The target is a Hedgehog/Intein (Hint) domain-containing protein from Alphaproteobacteria. The site spans a face of beta strands, flanked by the N-terminal segment and a further loop.

Target sequence: MKRSSRASMRHLGVLRGDGTLRCHDVVLGSARYEIDGYCTRPGEVIGSGEICMAPAELATAVGRRDLELTTEDGRVLALRFSGSRFDSRASTAHADILAGLPAEDEWRR

The starting binder is a nanobody (VHH): EVQLVESGGGLVQPGGSLRLSCAASGRTENVYAMGWYRQAPGKGRELVAGILTYLDLTGYADSVKGRFTISRDNAKNTLYLQMNSLRPEDTAVYYCAFGRSSSLFGGPERWDYWGQGTLVTVSS

Folding the sequences together gives this model.
Amino acid sequence: MKRSSRASMRHLGVLRGDGTLRCHDVVLGSARYEIDGYCTRPGEVIGSGEICMAPAELATAVGRRDLELTTEDGRVLALRFSGSRFDSRASTAHADILAGLPAEDEWRR
Amino acid sequence: EVQLVESGGGLVQPGGSLRLSCAASGRTENVYAMGWYRQAPGKGRELVAGILTYLDLTGYADSVKGRFTISRDNAKNTLYLQMNSLRPEDTAVYYCAFGRSSSLFGGPERWDYWGQGTLVTVSS
């Protein structure tokens, strides 16, 4: 039984900067982000990374649905915080990106 | 705190195979990346393979793609590296690492927990 090299993902790059996190039209706070992009197969991009916010603001955001981060350059990323437990005093949380990432060929030229 | 213990290293001929294991103990609920690094004599540590734990996706260094397979057994809290078609340039100390960041390719400083290493020597 052979296994193809297709199973391997490729790192595309990193989105990093300062942005704004909101739920629908309600601004939850300013957010510093660092999000890695990966290609899992042609045309399929996923993203995962960390969001840093004031602890009180992050505490109101964790567990919410319909979160959107507007990046420094105006890109809108739909995201969801992940991980098993949230420390309410933490300023950083892990997020998976649900939509809005650059296409595979748009990360770096 | 997480503790990592590697095993399975040894001496093998070119073209041979080895399977490395990394037994983890402690709290792993905020571990978002698991991986294998290696350090050859006179070189820095380099990522060999990694897993994004919640996405369950794997990534490999170009030099090992198609020859090495990373896997895990969550019930045993163990990470594996199957190394096939080994070459002399694969000779290195292999390290297991776990990270609280999902940045697999961000370098060794992005990883939070390390094992002590297991030596793999590929020599005729």

Numbering runs sequentially along each chain, without an antibody scheme. All structures, and all verdicts on whether binding rises, falls or holds, are computed rather than measured. Each round edits the parent sequence, the best binder so far, which stays the same unless a replacement is stated.

## Round 1: N30L/L104S

Binder Asn30 in CDR1 grazes target Ser84 and Arg85, while Leu104 in CDR3 grazes target Met9 and Tyr38. Is N30L/L104S worth pursuing for binding?

Result: No, it is predicted to bind far worse. No reliable complex emerges, and such faint original contacts do not explain the loss.

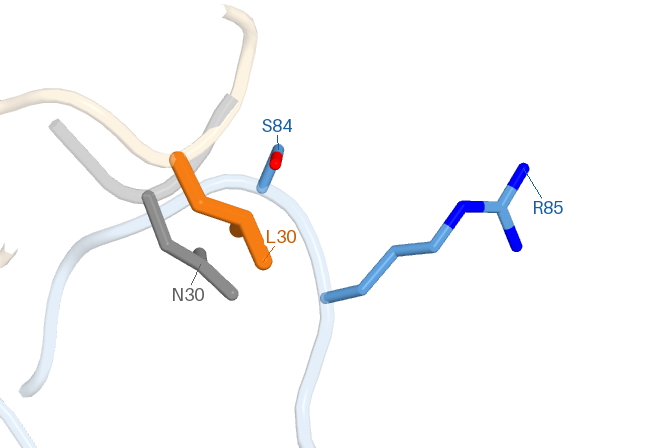
N30L, overlaid on the parent's pose, near target Ser84 and Arg85, with the old side chain gray, the new one orange and target residues blue. Each close-up shows one of several predicted models, with close polar atoms joined by dashes; a bond that most other predictions lack is treated as absent in the text.

## Round 2: E29S/S102G

Binder Glu29 in CDR1 rests on target Ser84 and forms a salt bridge with Arg85. Binder Ser102 in CDR3 hydrogen-bonds to target Tyr38, Ser48, Glu50 and His94. Is E29S/S102G beneficial, detrimental or neutral?

Result: Detrimental, by prediction, with an uncertain pose. Losing either the charge pair or the well-connected hydroxyl could be responsible.

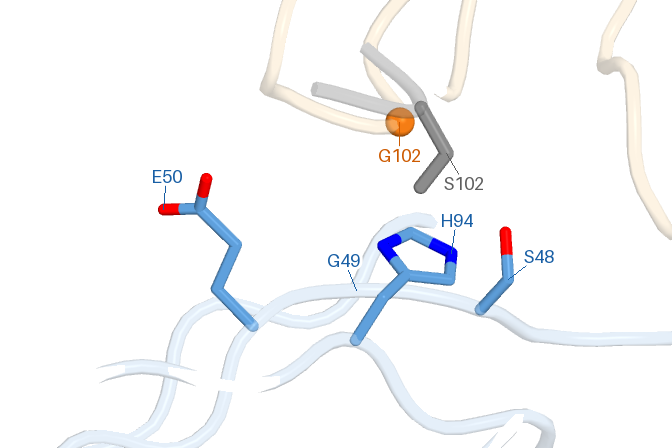
S102G beside target Ser48, Glu50 and His94.

## Round 3: L57R/S103A

Binder Leu57 in CDR2 lies against target Met9, Thr40 and Ile46, and Ser103 in CDR3 hydrogen-bonds to target Asp36. How would you describe the impact of L57R/S103A?

Result: Most likely strongly negative for predicted binding. The binder has no dependable placement. A charge arrives and a hydroxyl leaves together, so neither can be blamed alone.

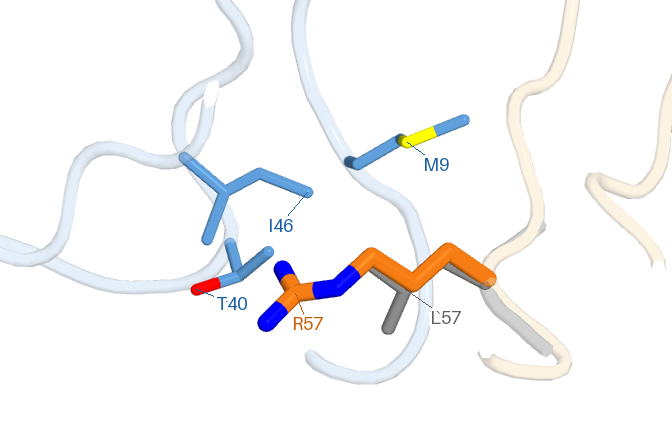
L57R, overlaid on the parent's pose, with target Met9, Thr40 and Ile46.

## Round 4: G59D/S103T

Binder Gly59 in CDR2 only brushes target Ser8 and Met9, while Ser103 bonds to target Asp36. Does G59D/S103T enhance binding?

Result: No, predicted binding is diminished, and the pose is unresolved. Threonine keeps a hydroxyl, but its extra methyl, or an aspartate where there was no side chain, may fit poorly.

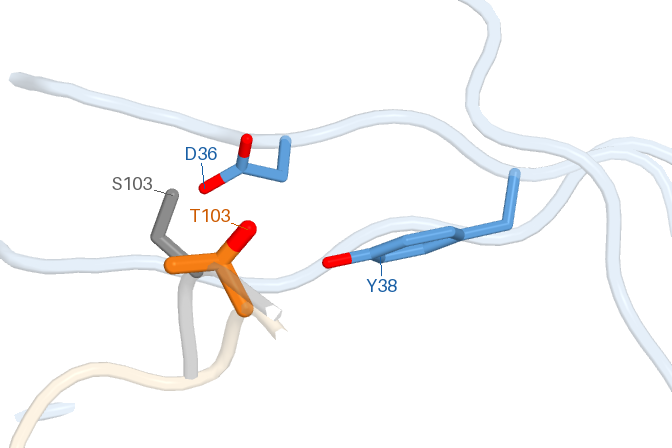
S103T near target Asp36 and Tyr38.

## Round 5: E29R/L104T

Binder Glu29 pairs with target Arg85, and Leu104 lightly touches target Met9 and Tyr38. Does E29R/L104T bind more tightly than the parent sequence?

Result: No; modelled binding is much weaker, with no trustworthy pose. The charge reversal could repel target Arg85. Both polar replacements of binder Leu104 also accompany large losses, so that leucine may support its loop.

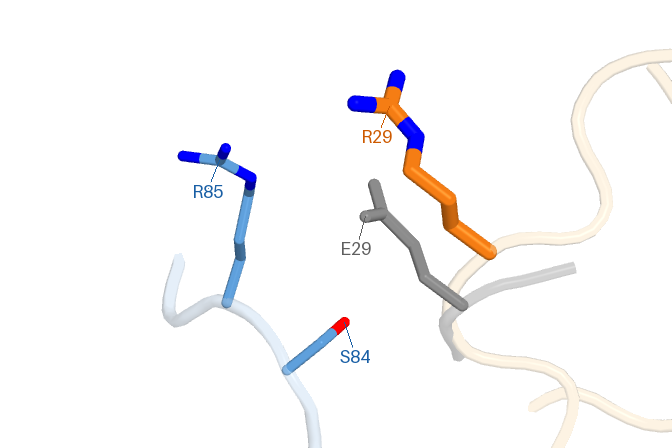
E29R, overlaid on the parent's pose, beside target Ser84 and Arg85.

## Round 6: L52I/F105E

Binder Leu52 in CDR2 contacts target Met9 and Tyr38, and Phe105 in CDR3 sits against target His11 and Tyr38. Is L52I/F105E worth pursuing?

Result: No, it is expected to bind worse, and its position is unclear. Trading an aromatic ring for a carboxylate seems likelier to hurt than swapping leucine for its isomer, though the edits are not separated.

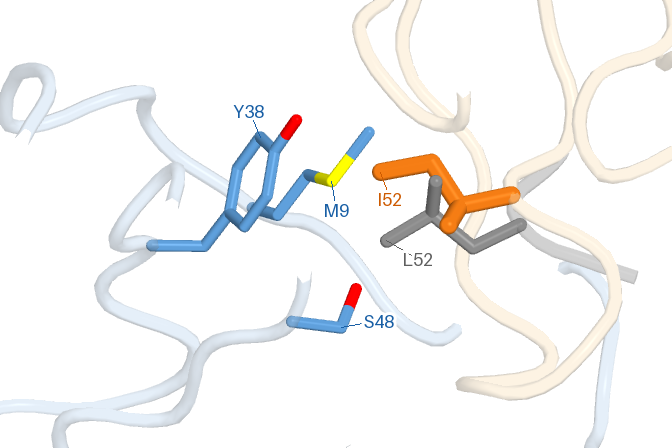
L52I with target Met9, Tyr38 and Ser48.

## Round 7: Y32I

Binder Tyr32 in CDR1 leans on target Gly83 and His94. Which label fits Y32I: beneficial, detrimental or neutral?

Result: Detrimental to computed binding. This edit alone leaves no convincing complex. A short, branched side chain probably cannot replace the ring's reach and flat surface.

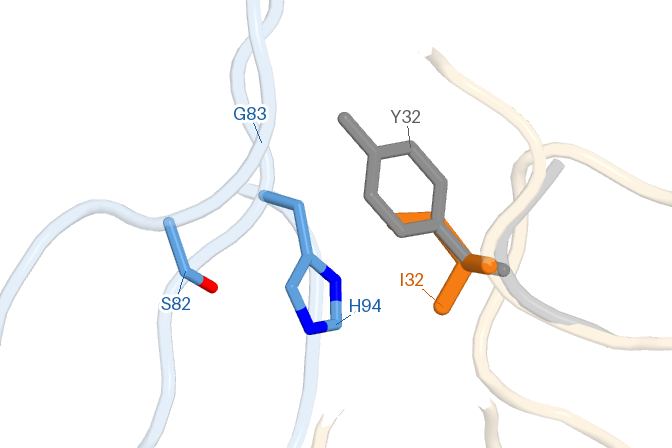
Y32I near target Ser82, Gly83 and His94.

## Round 8: T58A/R110K

Binder Thr58 in CDR2 hydrogen-bonds to the backbone of target Ala7 and pairs backbone to backbone with Met9. Binder Arg110 in CDR3 forms a salt bridge with target Glu34. What is the impact of T58A/R110K?

Result: Most likely positive for predicted binding, and both edits enter the parent sequence. Binder Ala58 makes backbone bonds with both target Ala7 and Met9, and Lys110 keeps the salt bridge, though Leu57 leaves target Ile46. A smaller residue at 58 may let the backbones pair more easily, but either edit could supply the gain.

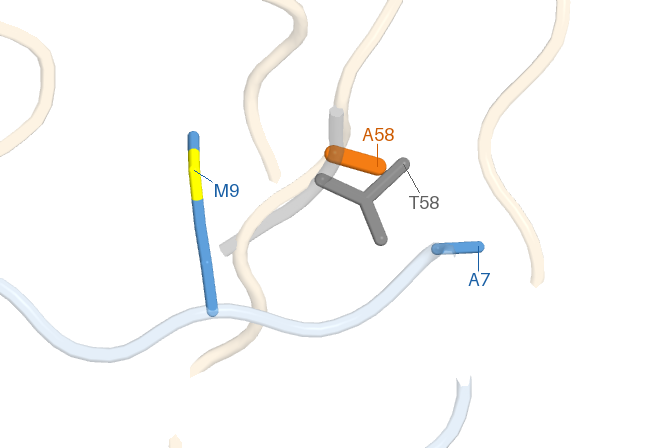
T58A alongside target Ala7 and Met9.

## Round 9: Y54S

Binder Tyr54 in CDR2 rests against target Gly83. Is binding enhanced by Y54S?

Result: Yes, greatly enhanced in the prediction, and the edit is carried forward. Binder Ser54 hydrogen-bonds to target Asp96, Tyr32 bonds to the target's Ser82 backbone, and Leu57 regains target Ile46. The binder's bonds from Ala58 to target Ala7, Ser102 to target Ser48 and Ser103 to target Asp36 disappear. Giving the target's aspartate a well-placed donor plausibly outweighs those losses.

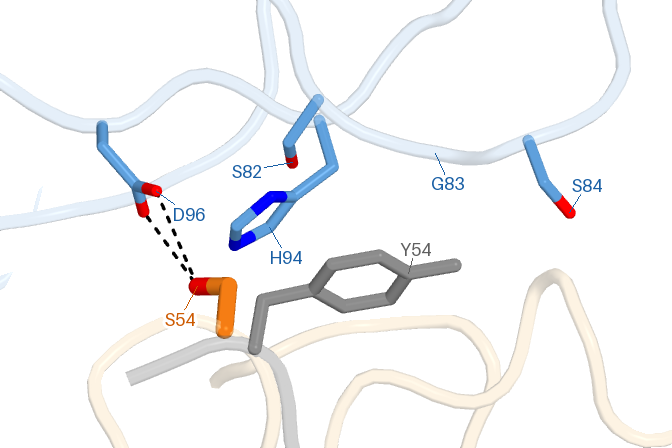
Y54S with target Gly83, His94 and Asp96.

## Round 10: Y32R

Binder Tyr32 now bonds to the target's Ser82 backbone while contacting Gly83 and His94. Does Y32R bind more tightly than the parent sequence?

Result: No; predicted binding is far weaker. Of those target partners, binder Arg32 keeps only His94. Binder Ser102 loses its bond to that histidine, although Ser103 recovers target Asp36. A flexible, charged chain seems a poor substitute for the rigid ring.

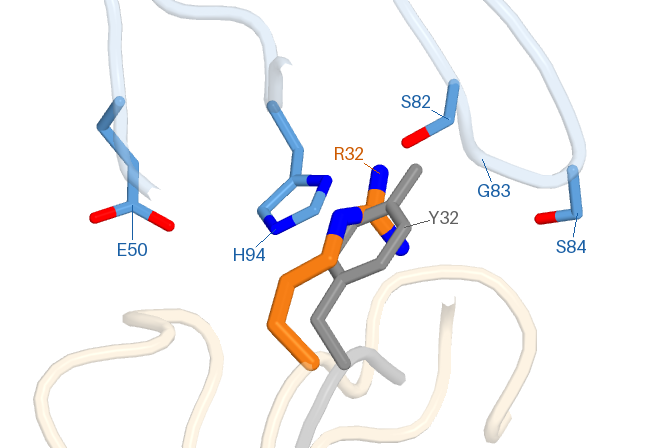
Y32R among target Glu50, Ser82, Gly83 and His94.

## Round 11: N30Q/L57D

Binder Asn30 skims target Ser84 and Arg85, and Leu57 covers target Met9, Thr40 and Ile46. Is N30Q/L57D worth pursuing?

Result: Not for binding, which is predicted to be about unchanged, so the parent stays. Binder Gln30 skims target Arg85, and Asp57 retains target Met9 and Ile46. Binder Tyr60, Ser102 and Ser103 gain bonds to target Ser8, Ser48 and Asp36 respectively, while Tyr32 leaves target Gly83. Position 57 apparently tolerates charge, perhaps because it is partly exposed.

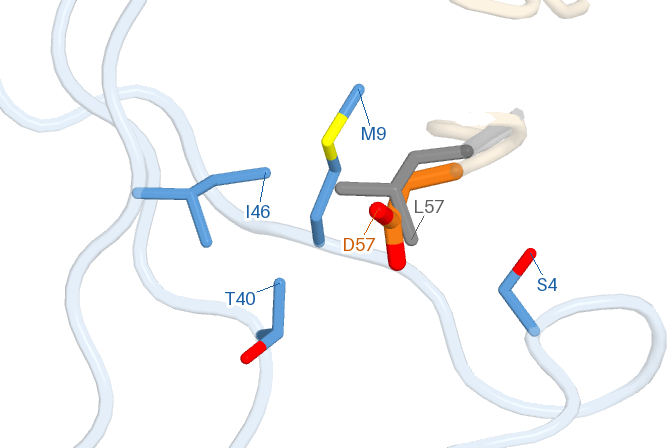
L57D near target Met9, Thr40 and Ile46.

## Round 12: L55A/D56V

In CDR2, binder Leu55 lies against target Asp96, and Asp56 has a glancing contact with target Arg6. Is L55A/D56V beneficial, detrimental or neutral?

Result: Strongly detrimental, as modelled. Binder Ala55 only brushes target Ile46, and Val56 has no lasting partner. CDR3 gains bonds to target Asp36, Tyr38 and Ser48, but binder Ser102 loses one to target Glu50. Lost leucine bulk or an altered CDR2 turn may explain the drop.

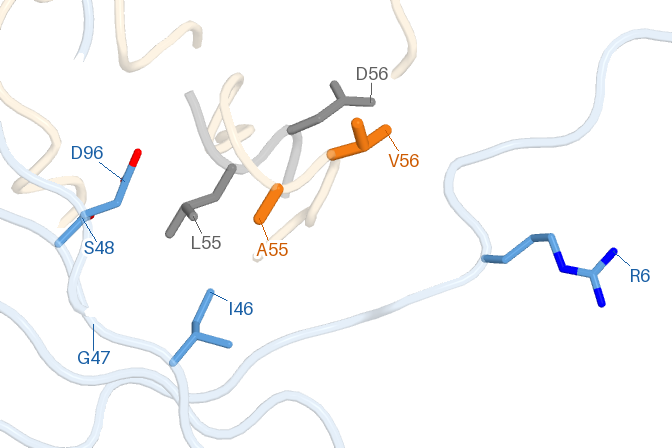
L55A/D56V with target Arg6, Ile46 and Asp96.

## Round 13: L52Y/A58L

Binder Leu52 meets target Met9 and Tyr38, and Ala58 pairs with the target's Met9 backbone. How would you describe the impact of L52Y/A58L?

Result: Most likely very negative for predicted binding, with no credible pose. Both side chains grow, suggesting crowding around target Met9.

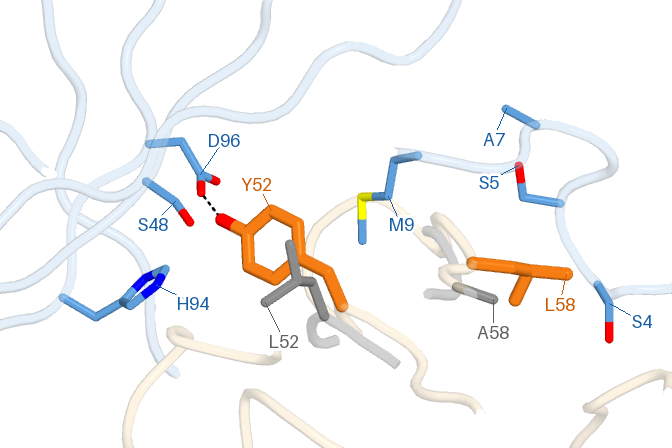
L52Y/A58L near target Ala7, Met9 and Ser48.

## Round 14: Y32H/S102R

Binder Tyr32 contacts target Ser82, Gly83 and His94, and Ser102 hydrogen-bonds to target Glu50 and His94. Does Y32H/S102R enhance binding?

Result: No, computed binding is sharply diminished, and the binder cannot be placed reliably. Histidine lacks tyrosine's reach, and arginine may be too large for the serine's polar niche despite the nearby acid.

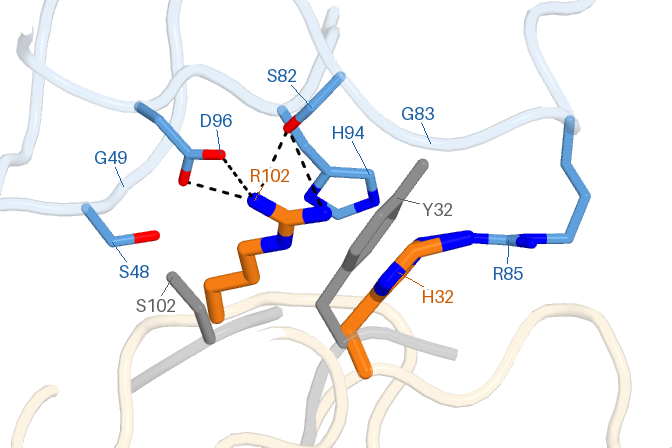
Y32H/S102R around target Ser48, Ser82 and His94.

## Round 15: S54R/L57R

Binder Ser54 hydrogen-bonds to target Asp96, and Leu57 touches target Met9, Thr40 and Ile46. Does S54R/L57R bind more tightly than the parent sequence?

Result: Yes, it is predicted to, and it becomes the parent. Binder Arg54 contacts target Ser82 and forms a salt bridge with Asp96, while Arg57 keeps target Met9 and Thr40. Among other shifts, binder Ser102 trades a bond to target Glu50 for one to Ser48, and Leu55 leaves target Asp96. The salt bridge is a plausible, though unisolated, source of the gain. L57R also appears in round 3, so that loss may reflect S103A or the earlier background.

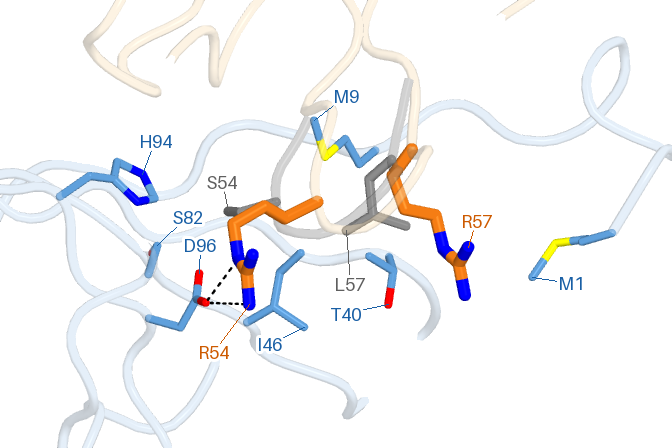
S54R/L57R with target Met9, Thr40, Ser82 and Asp96.

## Round 16: Y32N/R54F

Binder Tyr32 rests on target Ser82 and His94, and Arg54 contacts target Ser82 and pairs with Asp96. Is Y32N/R54F worth pursuing?

Result: No, it is expected to bind much worse, and no clear pose emerges. Phenylalanine cannot form the salt bridge and asparagine lacks the ring, so both edits may contribute.

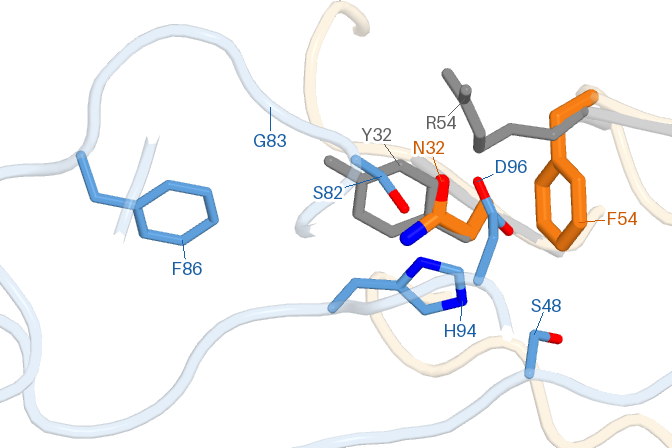
Y32N/R54F, overlaid on the parent's pose, near target Ser82, His94 and Asp96.

## Round 17: L52V/A58S

Binder Leu52 contacts target Met9 and Tyr38, and Ala58 bonds to the target's Met9 backbone. Choose a label for L52V/A58S: beneficial, detrimental or neutral?

Result: Beneficial, by prediction, and both edits are kept. Binder Val52 retains target Met9, and Ser58 makes backbone bonds with target Ala7 and Met9. Binder Leu55 gains target Met9 and Tyr38, and Arg57 reaches target Ala7, while Arg54, Tyr60 and Ser102 give up some contact. The smaller valine may make room for Leu55, although neither edit is tested alone.

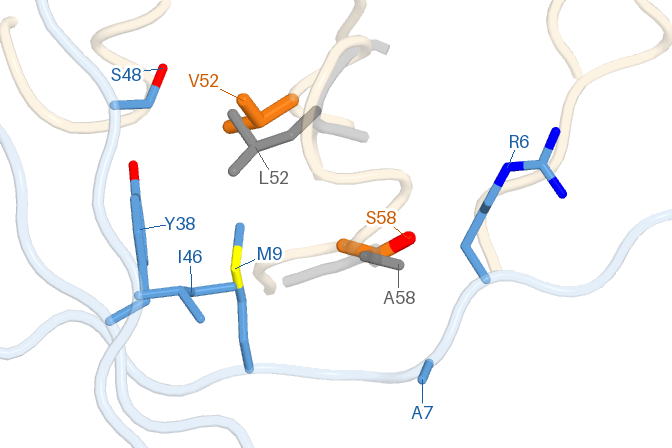
L52V/A58S beside target Ala7, Met9 and Tyr38.

## What the target favors

The best design overall comes from round 17. It differs from the start by L52V/Y54R/L57R/T58S/R110K and is predicted to bind far better, with a confidently modelled interface.

Final sequence: EVQLVESGGGLVQPGGSLRLSCAASGRTENVYAMGWYRQAPGKGRELVAGIVTRLDRSGYADSVKGRFTISRDNAKNTLYLQMNSLRPEDTAVYYCAFGRSSSLFGGPEKWDYWGQGTLVTVSS

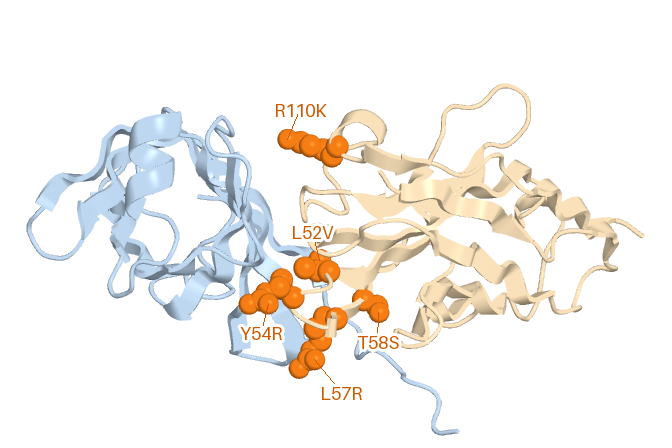
The whole final complex, with the target pale blue, the binder pale orange and side chains that differ from the start as orange spheres.

In CDR2, the predictions favor a donor at binder position 54 facing target Asp96: serine improves on tyrosine, and the best design uses arginine. They favor compact residues at 52 and 58, with 58 pairing along the backbone of target Ala7 and Met9. Binder Leu55 supplies nonpolar bulk against target Met9, Tyr38, Ile46 and Ser48, while position 57 can accept either charge.

In CDR1, they favor keeping binder Tyr32 against target Ser82 and His94. In CDR3, the favored design has Ser101 bonding to target Glu50, Ser102 bonding to target Ser48, Glu50 and His94, Phe105 against target His11 and Tyr38, and a positive residue at 110 for target Glu34.

The predictions argue most directly against replacing binder Tyr32. Paired edits give less certain warnings against enlarging 52 and 58, putting phenylalanine at 54, or changing Glu29, Leu55, Asp56 or the stretch from Ser102 to Phe105.